User: The target is N-alpha-acetyltransferase 40 from Pneumocystis: MDLKKDNIAKIANSLCLNDLRNLMPYDKIYNYKNDDIYEVELFDMKNIKEKDIYYCFCLVKENLEEMYKRSSFGWSSRRKLKEMKAKNTKYIIIRKEKKQDIIGFLSYQIVTEVGEHVIYCYEIQVLQAYRGFGVGYNLMKIMEILGLKLGLQKVMLTVFNCNISALRFYEKMG
The starting nanobody, numbered sequentially along its chain, is: QVQLQESGGGLVQAGGSLRLSCAASGSGFRILAMGWYRQAPGKQREFVAISADDLTDYAGSVKGRFTISRDNAKNTVYLQMNSLEPEDTAVYYCNVFTTSGYYWGQGTQVTVSA

Here is the predicted structure of the unmutated complex.
């Protein structure tokens, strides 16, 4: 049976990691400008290494800390890291081939919002040296294709005053 | 370009202690995190500890025995290794995550005899 509208988020959230990985549209990205090959991998919270969440957190801090500090919300490294470890979070991580170097990531959750089953991008960040090579575009494209294959109704970005960097990136793509 | 200078390795008996250090130098980057990895003969490189902002994390096998610390003024990370066991024998690598990418030290040998 195909995913039904009534159960879509529940079914999507019940899939094991291997089933989710089988929905990935691709697992490598060529950068023809410099002949780099990037590897793409999806993780759930059970399978992601905690150290990799810390590297992803460092990208968030570098890109967003100053914006958070200028907002009424402020910045707390402990609060942000706790948010990034929420149980239902999935990570799409891009690395240089045959290396452990994370160069970008996207985190998402599948939730029900006002009666709609959506895939929500909570974070999307790219290491400064790797911007302009399609890393962010491919992260978003992969998430959108996953949402389509899962039968989800919308792709949404979680927008907080403090998450302006991710919003601007979406606006450029969209 | 980032250059890393590691020191502090050596031979120690089980139950002993060592302190590793790794100083980062160079220009054109900001340091986002510093950490330690290790590789025993015939095994893959494994995570040991990371210091990012005011947060730290450790591999389960070293938690409670190892302490990572930083001196941001000197761009130097330390690993205090206490209660060493023969299973801690490995080449230890400094890892520095920066806005320009990841950098690895040359490695320093730690040998723990029974």
């Amino acid at each position: 049976m195909d995913l039904k509208k009534d159960n879509i988020a529940k079914i999507a959230n019940s899939l094991c990691l291997n089933d989710l990985r089988n929905l990935m549209p691709y697992d490598k990205i060529y950068n023809y400008k410099n002949d780099d090959i990037y590897e793409v991998e999806l993780f759930d919270m059970k399978n992601i290494k905690e150290k990799d969440i810390y590297y992803c957190f460092c990208l968030v801090k570098e890109n967003l800390e100053e914006m958070y500090k200028r907002s009424s919300f402020g910045w707390s490294s402990r609060r942000k890291l706790k948010e990034m470890k929420a149980k239902n979070t999935k990570y799409i991580i891009i690395r240089k081939e045959k290396k452990q170097d994370i160069i970008g990531f996207l985190s998402y959750q599948i939730v029900t919002e006002v009666g709609e089953h959506v895939i929500y991008c909570y974070e999307i960040q790219v290491l400064q040296a790797y911007r302009g090579f399609g890393v962010g575009y491919n992260l978003m494209k992969i998430m959108e294709i996953l949402g389509l294959k899962l039968g989800l109704q919308k792709v949404m970005l979680t927008v907080f005053n403090c998450n302006i960097s991710a919003l601007r990136f979406y606006e450029k793509m969209g | 370009q980032v250059q890393l200078q590691e020191s502090g390795g050596g031979l120690v008996q089980a139950g002993g202690s060592l302190r590793l250090s790794c100083a980062a130098s160079g220009s054109g980057f900001r340091i986002l995190a510093m950490g330690w990895y290790r590789q025993a003969p015939g095994k893959q490189r494994e995570f040991v500890a990371i210091s990012a902002d005011d947060l730290t994390d450790y591999a389960g096998s070293v938690k409670g025995r190892f302490t990572i610390s930083r001196d941001n003024a000197k761009n130097t990370v330390y690993l205090q290794m206490n209660s060493l066991e023969p299973e801690d024998t490995a080449v230890y690598y400094c890892n520095v995550f920066t806005t320009s990418g990841y950098y690895w030290g040359q490695g320093t040998q730690v040998t723990v005899s029974a």

Reply: All structures and binding changes here are predictions, not measurements.

User: The binder's Tyr102, in CDR3, rests against target Tyr55, Asp101 and Ile102 and hydrogen-bonds to the Ile102 backbone. Classify Tyr102Val as affinity-enhancing, affinity-reducing or neutral.

Reply: Strongly affinity-reducing, by prediction. No reliable binding pose emerges. Valine has neither the ring nor the hydroxyl, so it probably cannot replace tyrosine's packing or hydrogen bond. The starting design remains the parent sequence, on which trials build.

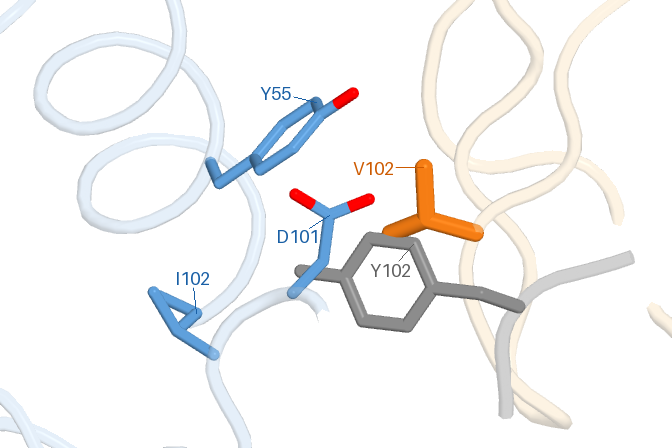
Tyr102Val is shown with target Tyr55, Asp101 and Ile102, with the old side chain gray, the new one orange and target residues blue. In every panel, a dashed line is a polar contact in that particular model; the description keeps to bonds found in a majority of the models.

User: Should Tyr102Ile, replacing that same ring and hydroxyl, be considered a downgrade from the parent sequence?

Reply: Yes, a large predicted downgrade, again without a dependable pose. Isoleucine is bigger than valine, but hydrophobic bulk alone apparently cannot stand in for tyrosine.

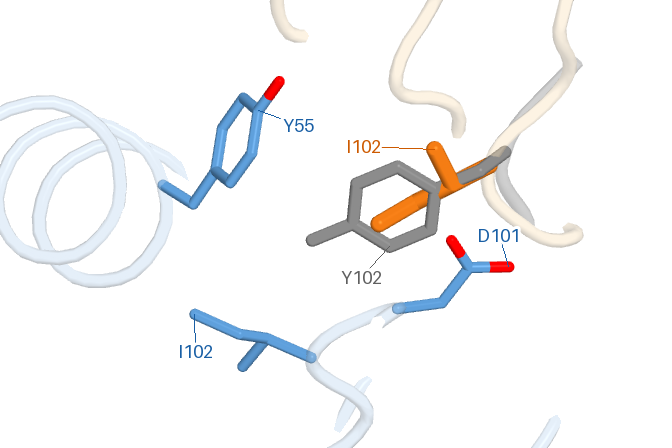
Tyr102Ile is shown with target Tyr55, Asp101 and Ile102.

User: The binder's Ala33, in CDR1, grazes target Cys58, while its Ile50, in CDR2, lies against target Tyr54 and Tyr55. Tell me whether Ala33Thr with Ile50Leu leaves binding better or worse.

Reply: Neither; predicted binding is about equal, so the parent sequence stays. Threonine meets target Tyr55 and Cys58, and leucine adds target Lys51, whose backbone gains a hydrogen bond from binder Asp57. Hydrogen bonds to target Ser77 and Tyr54 disappear, however, perhaps cancelling the gains.

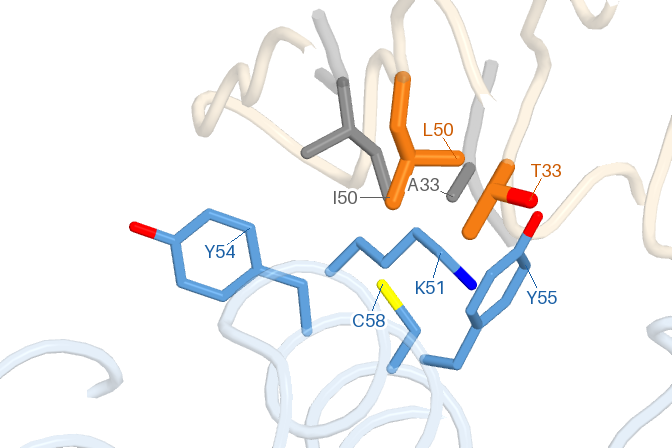
Ala33Thr and Ile50Leu are shown with target Lys51, Tyr54, Tyr55 and Cys58.

User: The binder's Leu32, in CDR1, touches target Glu62, and its Tyr102 bonds to the target's Ile102 backbone. Is Leu32Met with Tyr102Lys harmful or helpful to the complex?

Reply: Very harmful in the prediction, which cannot place the binder with confidence. Losing tyrosine is the likely cause, given the earlier trials, though methionine's effect is not isolated.

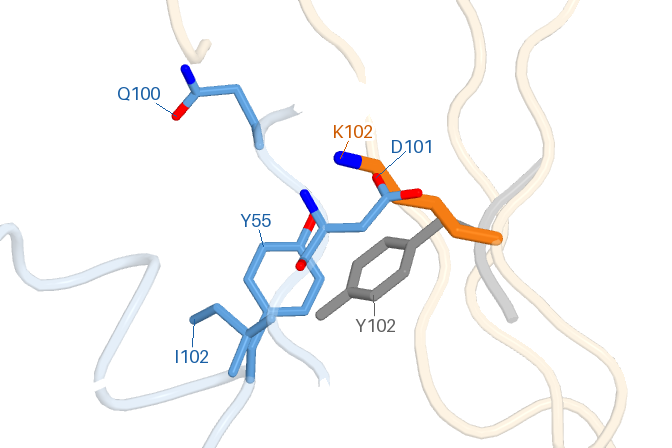
Tyr102Lys is overlaid on the parent pose beside target Tyr55, Gln100, Asp101 and Ile102.

User: The binder's Leu55, in CDR2, nestles among target Tyr54, Phe57, Ser77, Arg78 and Leu81. Its Phe97, in CDR3, covers target Tyr55, Cys58, Leu59 and Leu127. Would Leu55Ile with Phe97Leu hurt the binder's grip?

Reply: Yes, it is expected to weaken binding. Isoleucine loses target Arg78, leucine misses target Cys58 and Leu59, and the binder's Thr56 backbone no longer bonds to target Tyr54. Thinner packing may explain the decline, but either substitution could be responsible.

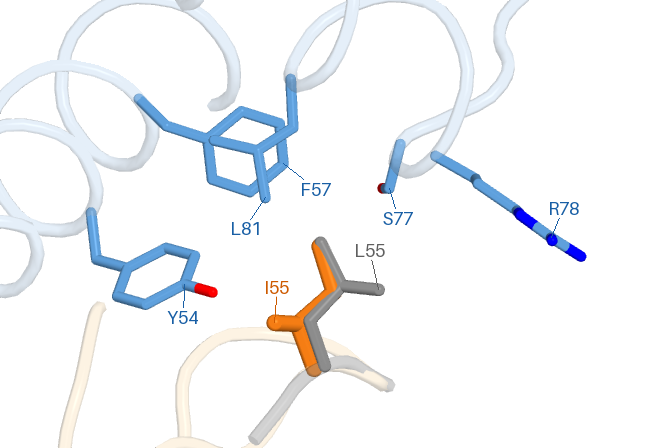
Leu55Ile is shown with target Tyr54, Phe57, Ser77, Arg78 and Leu81.

User: The binder's Asp53, in CDR2, forms a salt bridge with target Lys61 and a hydrogen bond with target Ser77. Classify Asp53His as affinity-enhancing, affinity-reducing or neutral.

Reply: Strongly affinity-enhancing, as computed, and it enters the parent sequence. Histidine lies against target Lys61 without the salt bridge, while binder Asp54 takes over the bond to target Ser77. A ring may suit lysine's hydrocarbon stem, and removing one of two adjacent acids may lower the cost of shedding water.

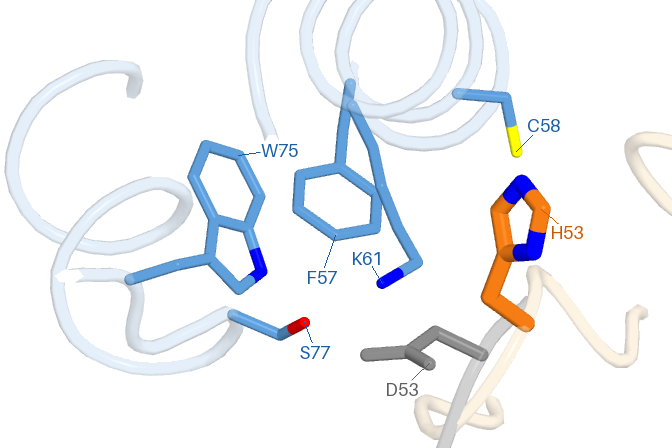
Asp53His is shown with target Phe57, Cys58, Lys61, Trp75 and Ser77.

User: The binder's Ile50 contacts target Tyr54 and Tyr55. Its Asp57, also in CDR2, touches target Tyr54 near the like charge of target Glu50. Is Ile50Phe with Asp57Gln a downgrade from the parent sequence?

Reply: Yes, a large predicted downgrade. Phenylalanine adds target Cys58, glutamine hydrogen-bonds to target Tyr54, and binder Leu55 leaves target Ser77. These mostly favorable-looking contacts do not explain so large a drop.

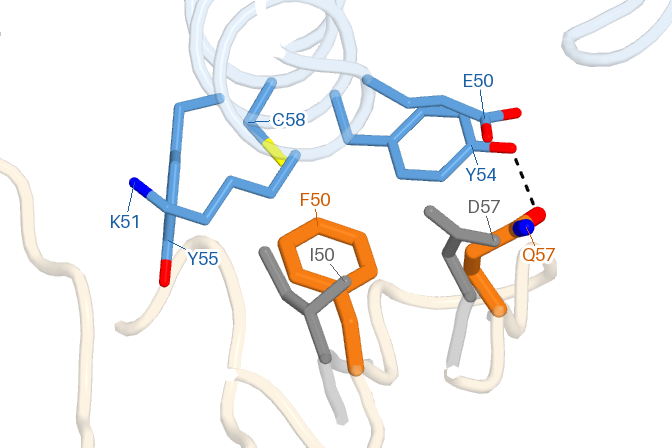
Ile50Phe and Asp57Gln are shown with target Glu50, Lys51, Tyr54, Tyr55 and Cys58.

User: The binder's Leu32 leans on target Glu62, and its Ser100, in CDR3, just brushes target Ala129. Does Leu32Arg with Ser100Leu leave binding better or worse?

Reply: Far worse, by prediction, with no trustworthy pose to interpret. Arginine might look like a partner for target Glu62, but binder Arg30 already pairs with that acid. Crowded positive charges are one possibility, and a disturbed CDR3 is another.

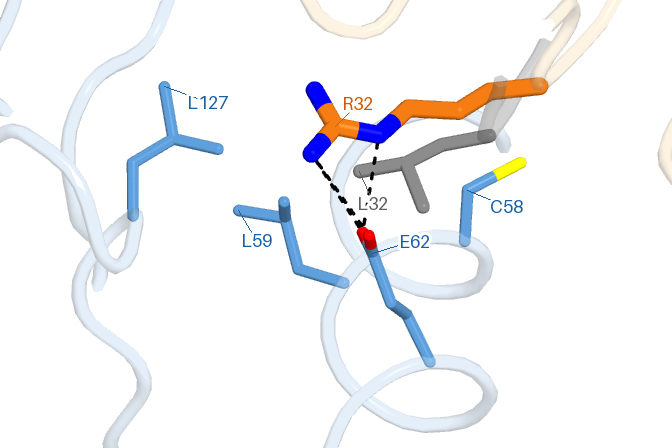
Leu32Arg is shown with target Cys58, Leu59, Glu62 and Leu127.

User: The binder's Arg30, in CDR1, makes that salt bridge to target Glu62, and its Phe97 covers the patch around target Cys58 and Leu59. Is Arg30Leu with Phe97Trp harmful or helpful?

Reply: Very harmful, as modelled, and the binder's placement becomes uncertain. Leucine cannot keep the salt bridge, and tryptophan may be too bulky for the patch. This trial cannot separate the two effects.

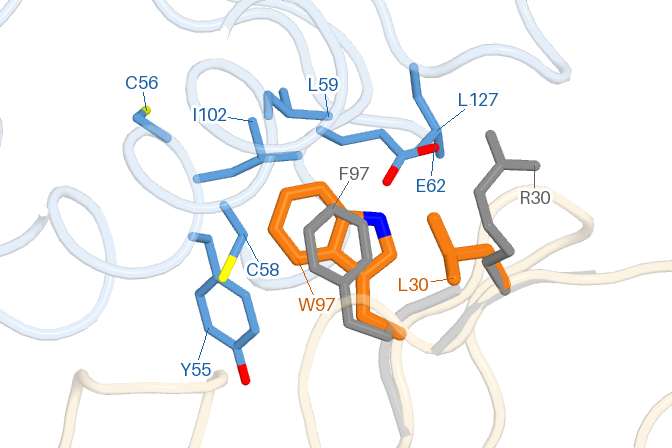
Arg30Leu and Phe97Trp are overlaid on the parent pose near target Tyr55, Cys58, Leu59, Glu62 and Leu127.

User: The binder's His53 rests on target Lys61, while its Thr56 skims target Tyr54. Would His53Glu with Thr56Lys hurt the binder's grip?

Reply: Yes, predicted binding weakens greatly. Glutamate restores a salt bridge to target Lys61, and the new lysine hardly engages the target. Meanwhile, binder Asp54 loses target Ser77, and binder Leu55 loses target Tyr54. Together with Asp53His, this suggests that an acid suits position 53 less well than histidine, although Thr56Lys may contribute.

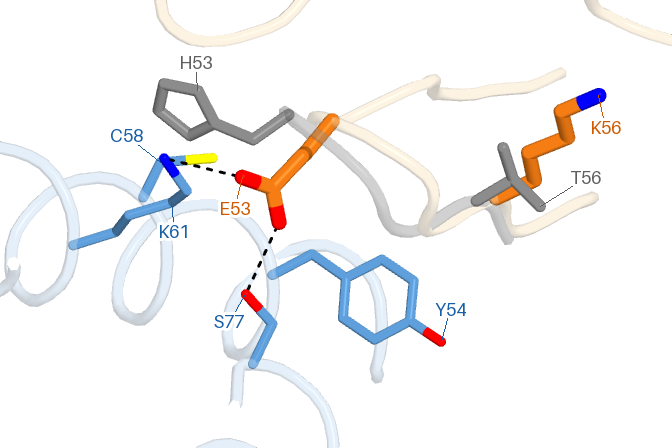
His53Glu and Thr56Lys are shown with target Tyr54, Cys58, Lys61 and Ser77.

User: The binder's Asp54 hydrogen-bonds to target Ser77, and its Leu55 sits among target Tyr54, Phe57, Ser77, Arg78 and Leu81. Classify Asp54Glu with Leu55Phe as affinity-enhancing, affinity-reducing or neutral.

Reply: Affinity-enhancing in the prediction, and both substitutions join the parent sequence. Glutamate keeps the hydrogen bond, and phenylalanine keeps leucine's neighbors except target Arg78. The ring may fill this partly aromatic site better, or the longer acid may reach its partner more easily.

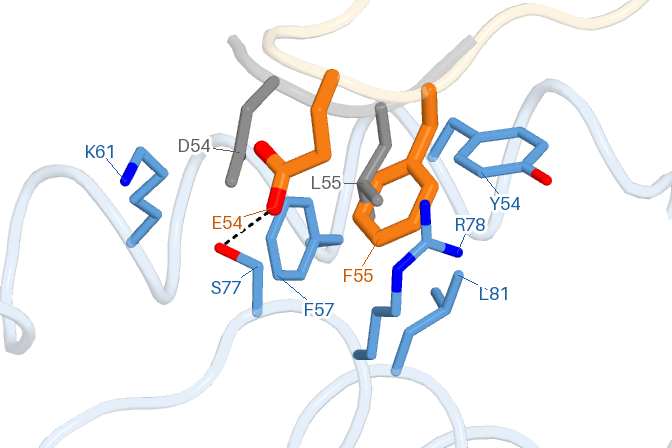
Asp54Glu and Leu55Phe are shown with target Tyr54, Phe57, Lys61, Ser77, Arg78 and Leu81.

User: The binder's Arg30 pairs with target Glu62, and its Asn95, in CDR3, hydrogen-bonds to target Tyr55. Should Arg30Asn with Asn95Val be considered a downgrade?

Reply: Yes, a steep computed downgrade. Neither new residue holds a stable contact, and the binder shifts. Target Tyr55 also loses its hydrogen bond with the binder's framework Tyr37 and its packing against binder Ile50. One or both of the removed polar links probably help align the interface.

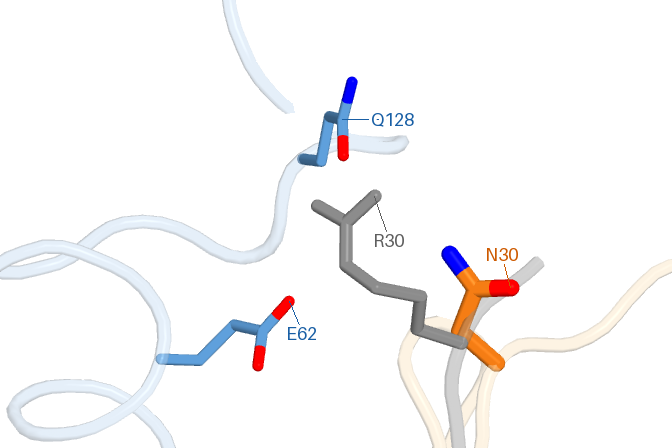
Arg30Asn is shown with target Glu62 and Gln128.

User: The binder's Asp57 touches target Tyr54 close to target Glu50, and its Phe97 spans target Tyr55, Cys58, Leu59 and Leu127. Tell me whether Asp57Leu with Phe97Met leaves binding better or worse.

Reply: Better, by prediction, and both are carried forward. Leucine lies against target Glu50, Lys51 and Tyr54, plausibly trading charge repulsion for packing. Flexible methionine gives up target Leu127 but retains Tyr55, Cys58 and Leu59, the latter two of which Phe97Leu misses. Neither substitution can be credited alone.

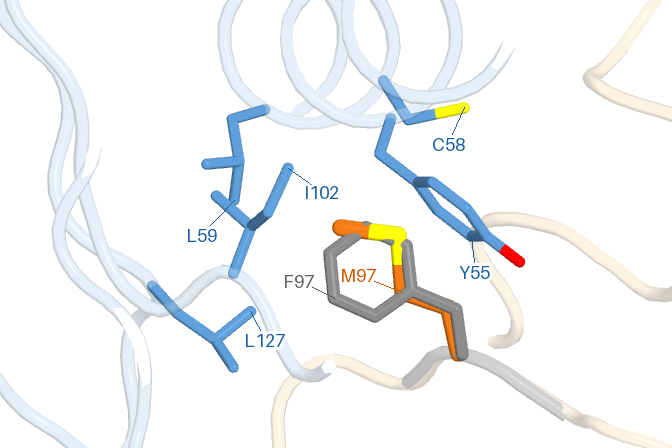
Phe97Met is shown with target Tyr55, Cys58, Leu59, Ile102 and Leu127.

User: The binder's Leu57 now contacts target Glu50, Lys51 and Tyr54, and its Asn95 still bonds to target Tyr55. Is Leu57Ile with Asn95Asp harmful or helpful?

Reply: Neither; it is modelled as roughly neutral, and the parent sequence stands. Isoleucine keeps target Glu50 and Tyr54, aspartate preserves the hydrogen bond, and binder Tyr37 picks up target Gln100. Both replacements seem to do much the same jobs as before.

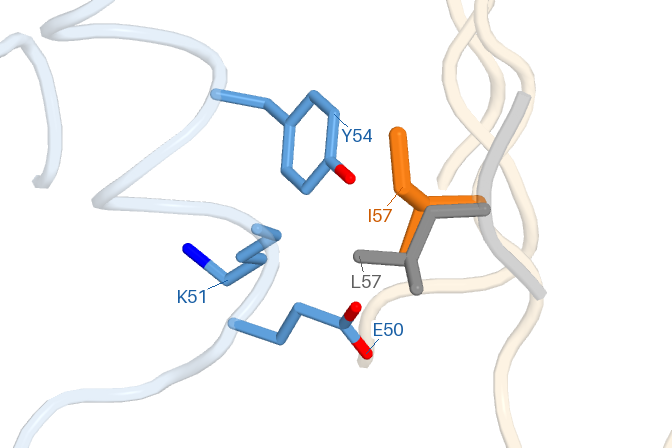
Leu57Ile is shown with target Glu50, Lys51 and Tyr54.

User: The binder's Ala33 lightly touches target Tyr55 and Cys58, while its Tyr102 engages target Tyr55, Asp101 and Ile102. Would Ala33Met with Tyr102Asp hurt the binder's grip?

Reply: Yes, binding is expected to weaken sharply. Methionine presses against target Tyr55 and Cys58. Aspartate bonds to target Tyr55 but loses Ile102 and sits near the negative Asp101. Binder Tyr37 and Asn95 also lose their bonds to target Tyr55. Repulsion and the missing ring are likely causes, though methionine may share the blame.

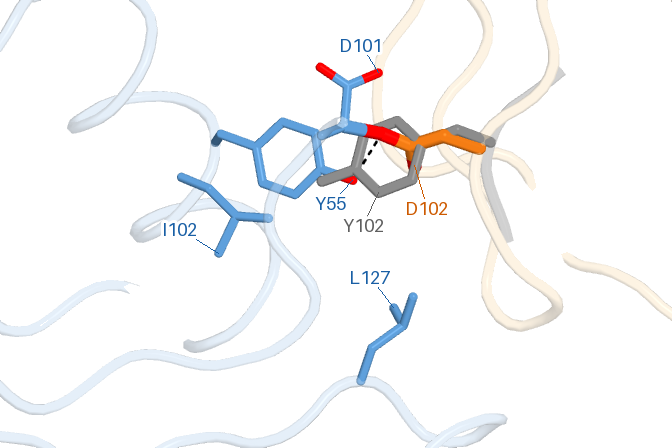
Tyr102Asp is shown with target Tyr55, Asp101, Ile102 and Leu127.

User: The binder's Leu32 still rests on target Glu62. Classify Leu32Tyr as affinity-enhancing, affinity-reducing or neutral.

Reply: Affinity-reducing, as predicted. Tyrosine adds target Leu59 and Leu127, and binder His53 gains a hydrogen bond to target Glu62. However, binder Thr99 loses its packing against target Glu62 and Gln128, suggesting that the larger ring gains contacts at CDR3's expense.

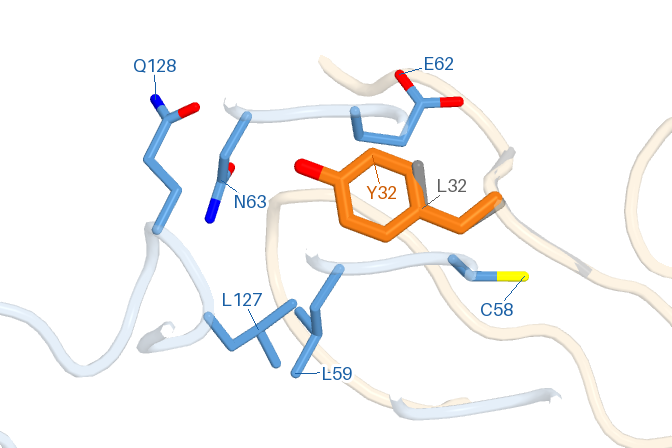
Leu32Tyr is shown with target Cys58, Leu59, Glu62, Asn63, Leu127 and Gln128.

User: Which design comes out best overall?

Reply: The one carrying Asp53His, Asp54Glu, Leu55Phe, Asp57Leu and Phe97Met, which has a confidently modelled interface and is predicted to bind far better than the start: QVQLQESGGGLVQAGGSLRLSCAASGSGFRILAMGWYRQAPGKQREFVAISAHEFTLYAGSVKGRFTISRDNAKNTVYLQMNSLEPEDTAVYYCNVMTTSGYYWGQGTQVTVSA

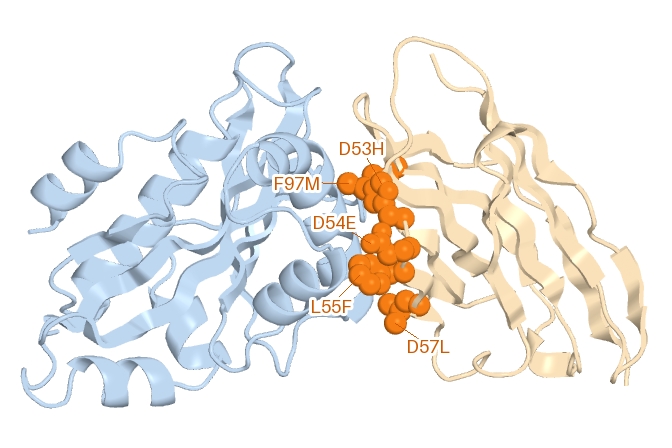
The final complex is shown with the target pale blue, the binder pale orange and side chains that differ from the start as orange spheres.

User: What does this target want from a binder?

Reply: The predictions favor covering the target's helical face from Glu50 to Glu62, with Tyr55 as a hub. The binder's Tyr37 and Asn95 hydrogen-bond to that tyrosine, while its Ile50, Met97 and Tyr102 pack around it. Tyrosine at binder position 102, which also bonds to the target's Ile102 backbone, is favored over every replacement tried. Position 95 appears to want a hydrogen-bonding side chain, either asparagine or aspartate.

In CDR2, the clearest preference is histidine at 53, against target Lys61. Paired substitutions also support glutamate at 54 for target Ser77, phenylalanine at 55 among target Tyr54, Phe57 and Leu81, and leucine or isoleucine at 57 beside target Glu50. Around target Glu62, the predictions favor keeping the binder's Arg30 salt bridge, its modestly sized Leu32 and its Thr99.

They disfavor aliphatic or charged residues at binder position 102, an acid at 53 and tyrosine at 32. Less certainly, because each comes with another substitution, they disfavor arginine at 32, phenylalanine at 50, and leucine or tryptophan at 97. An added contact or salt bridge does not ensure better predicted binding, especially when neighboring contacts are lost.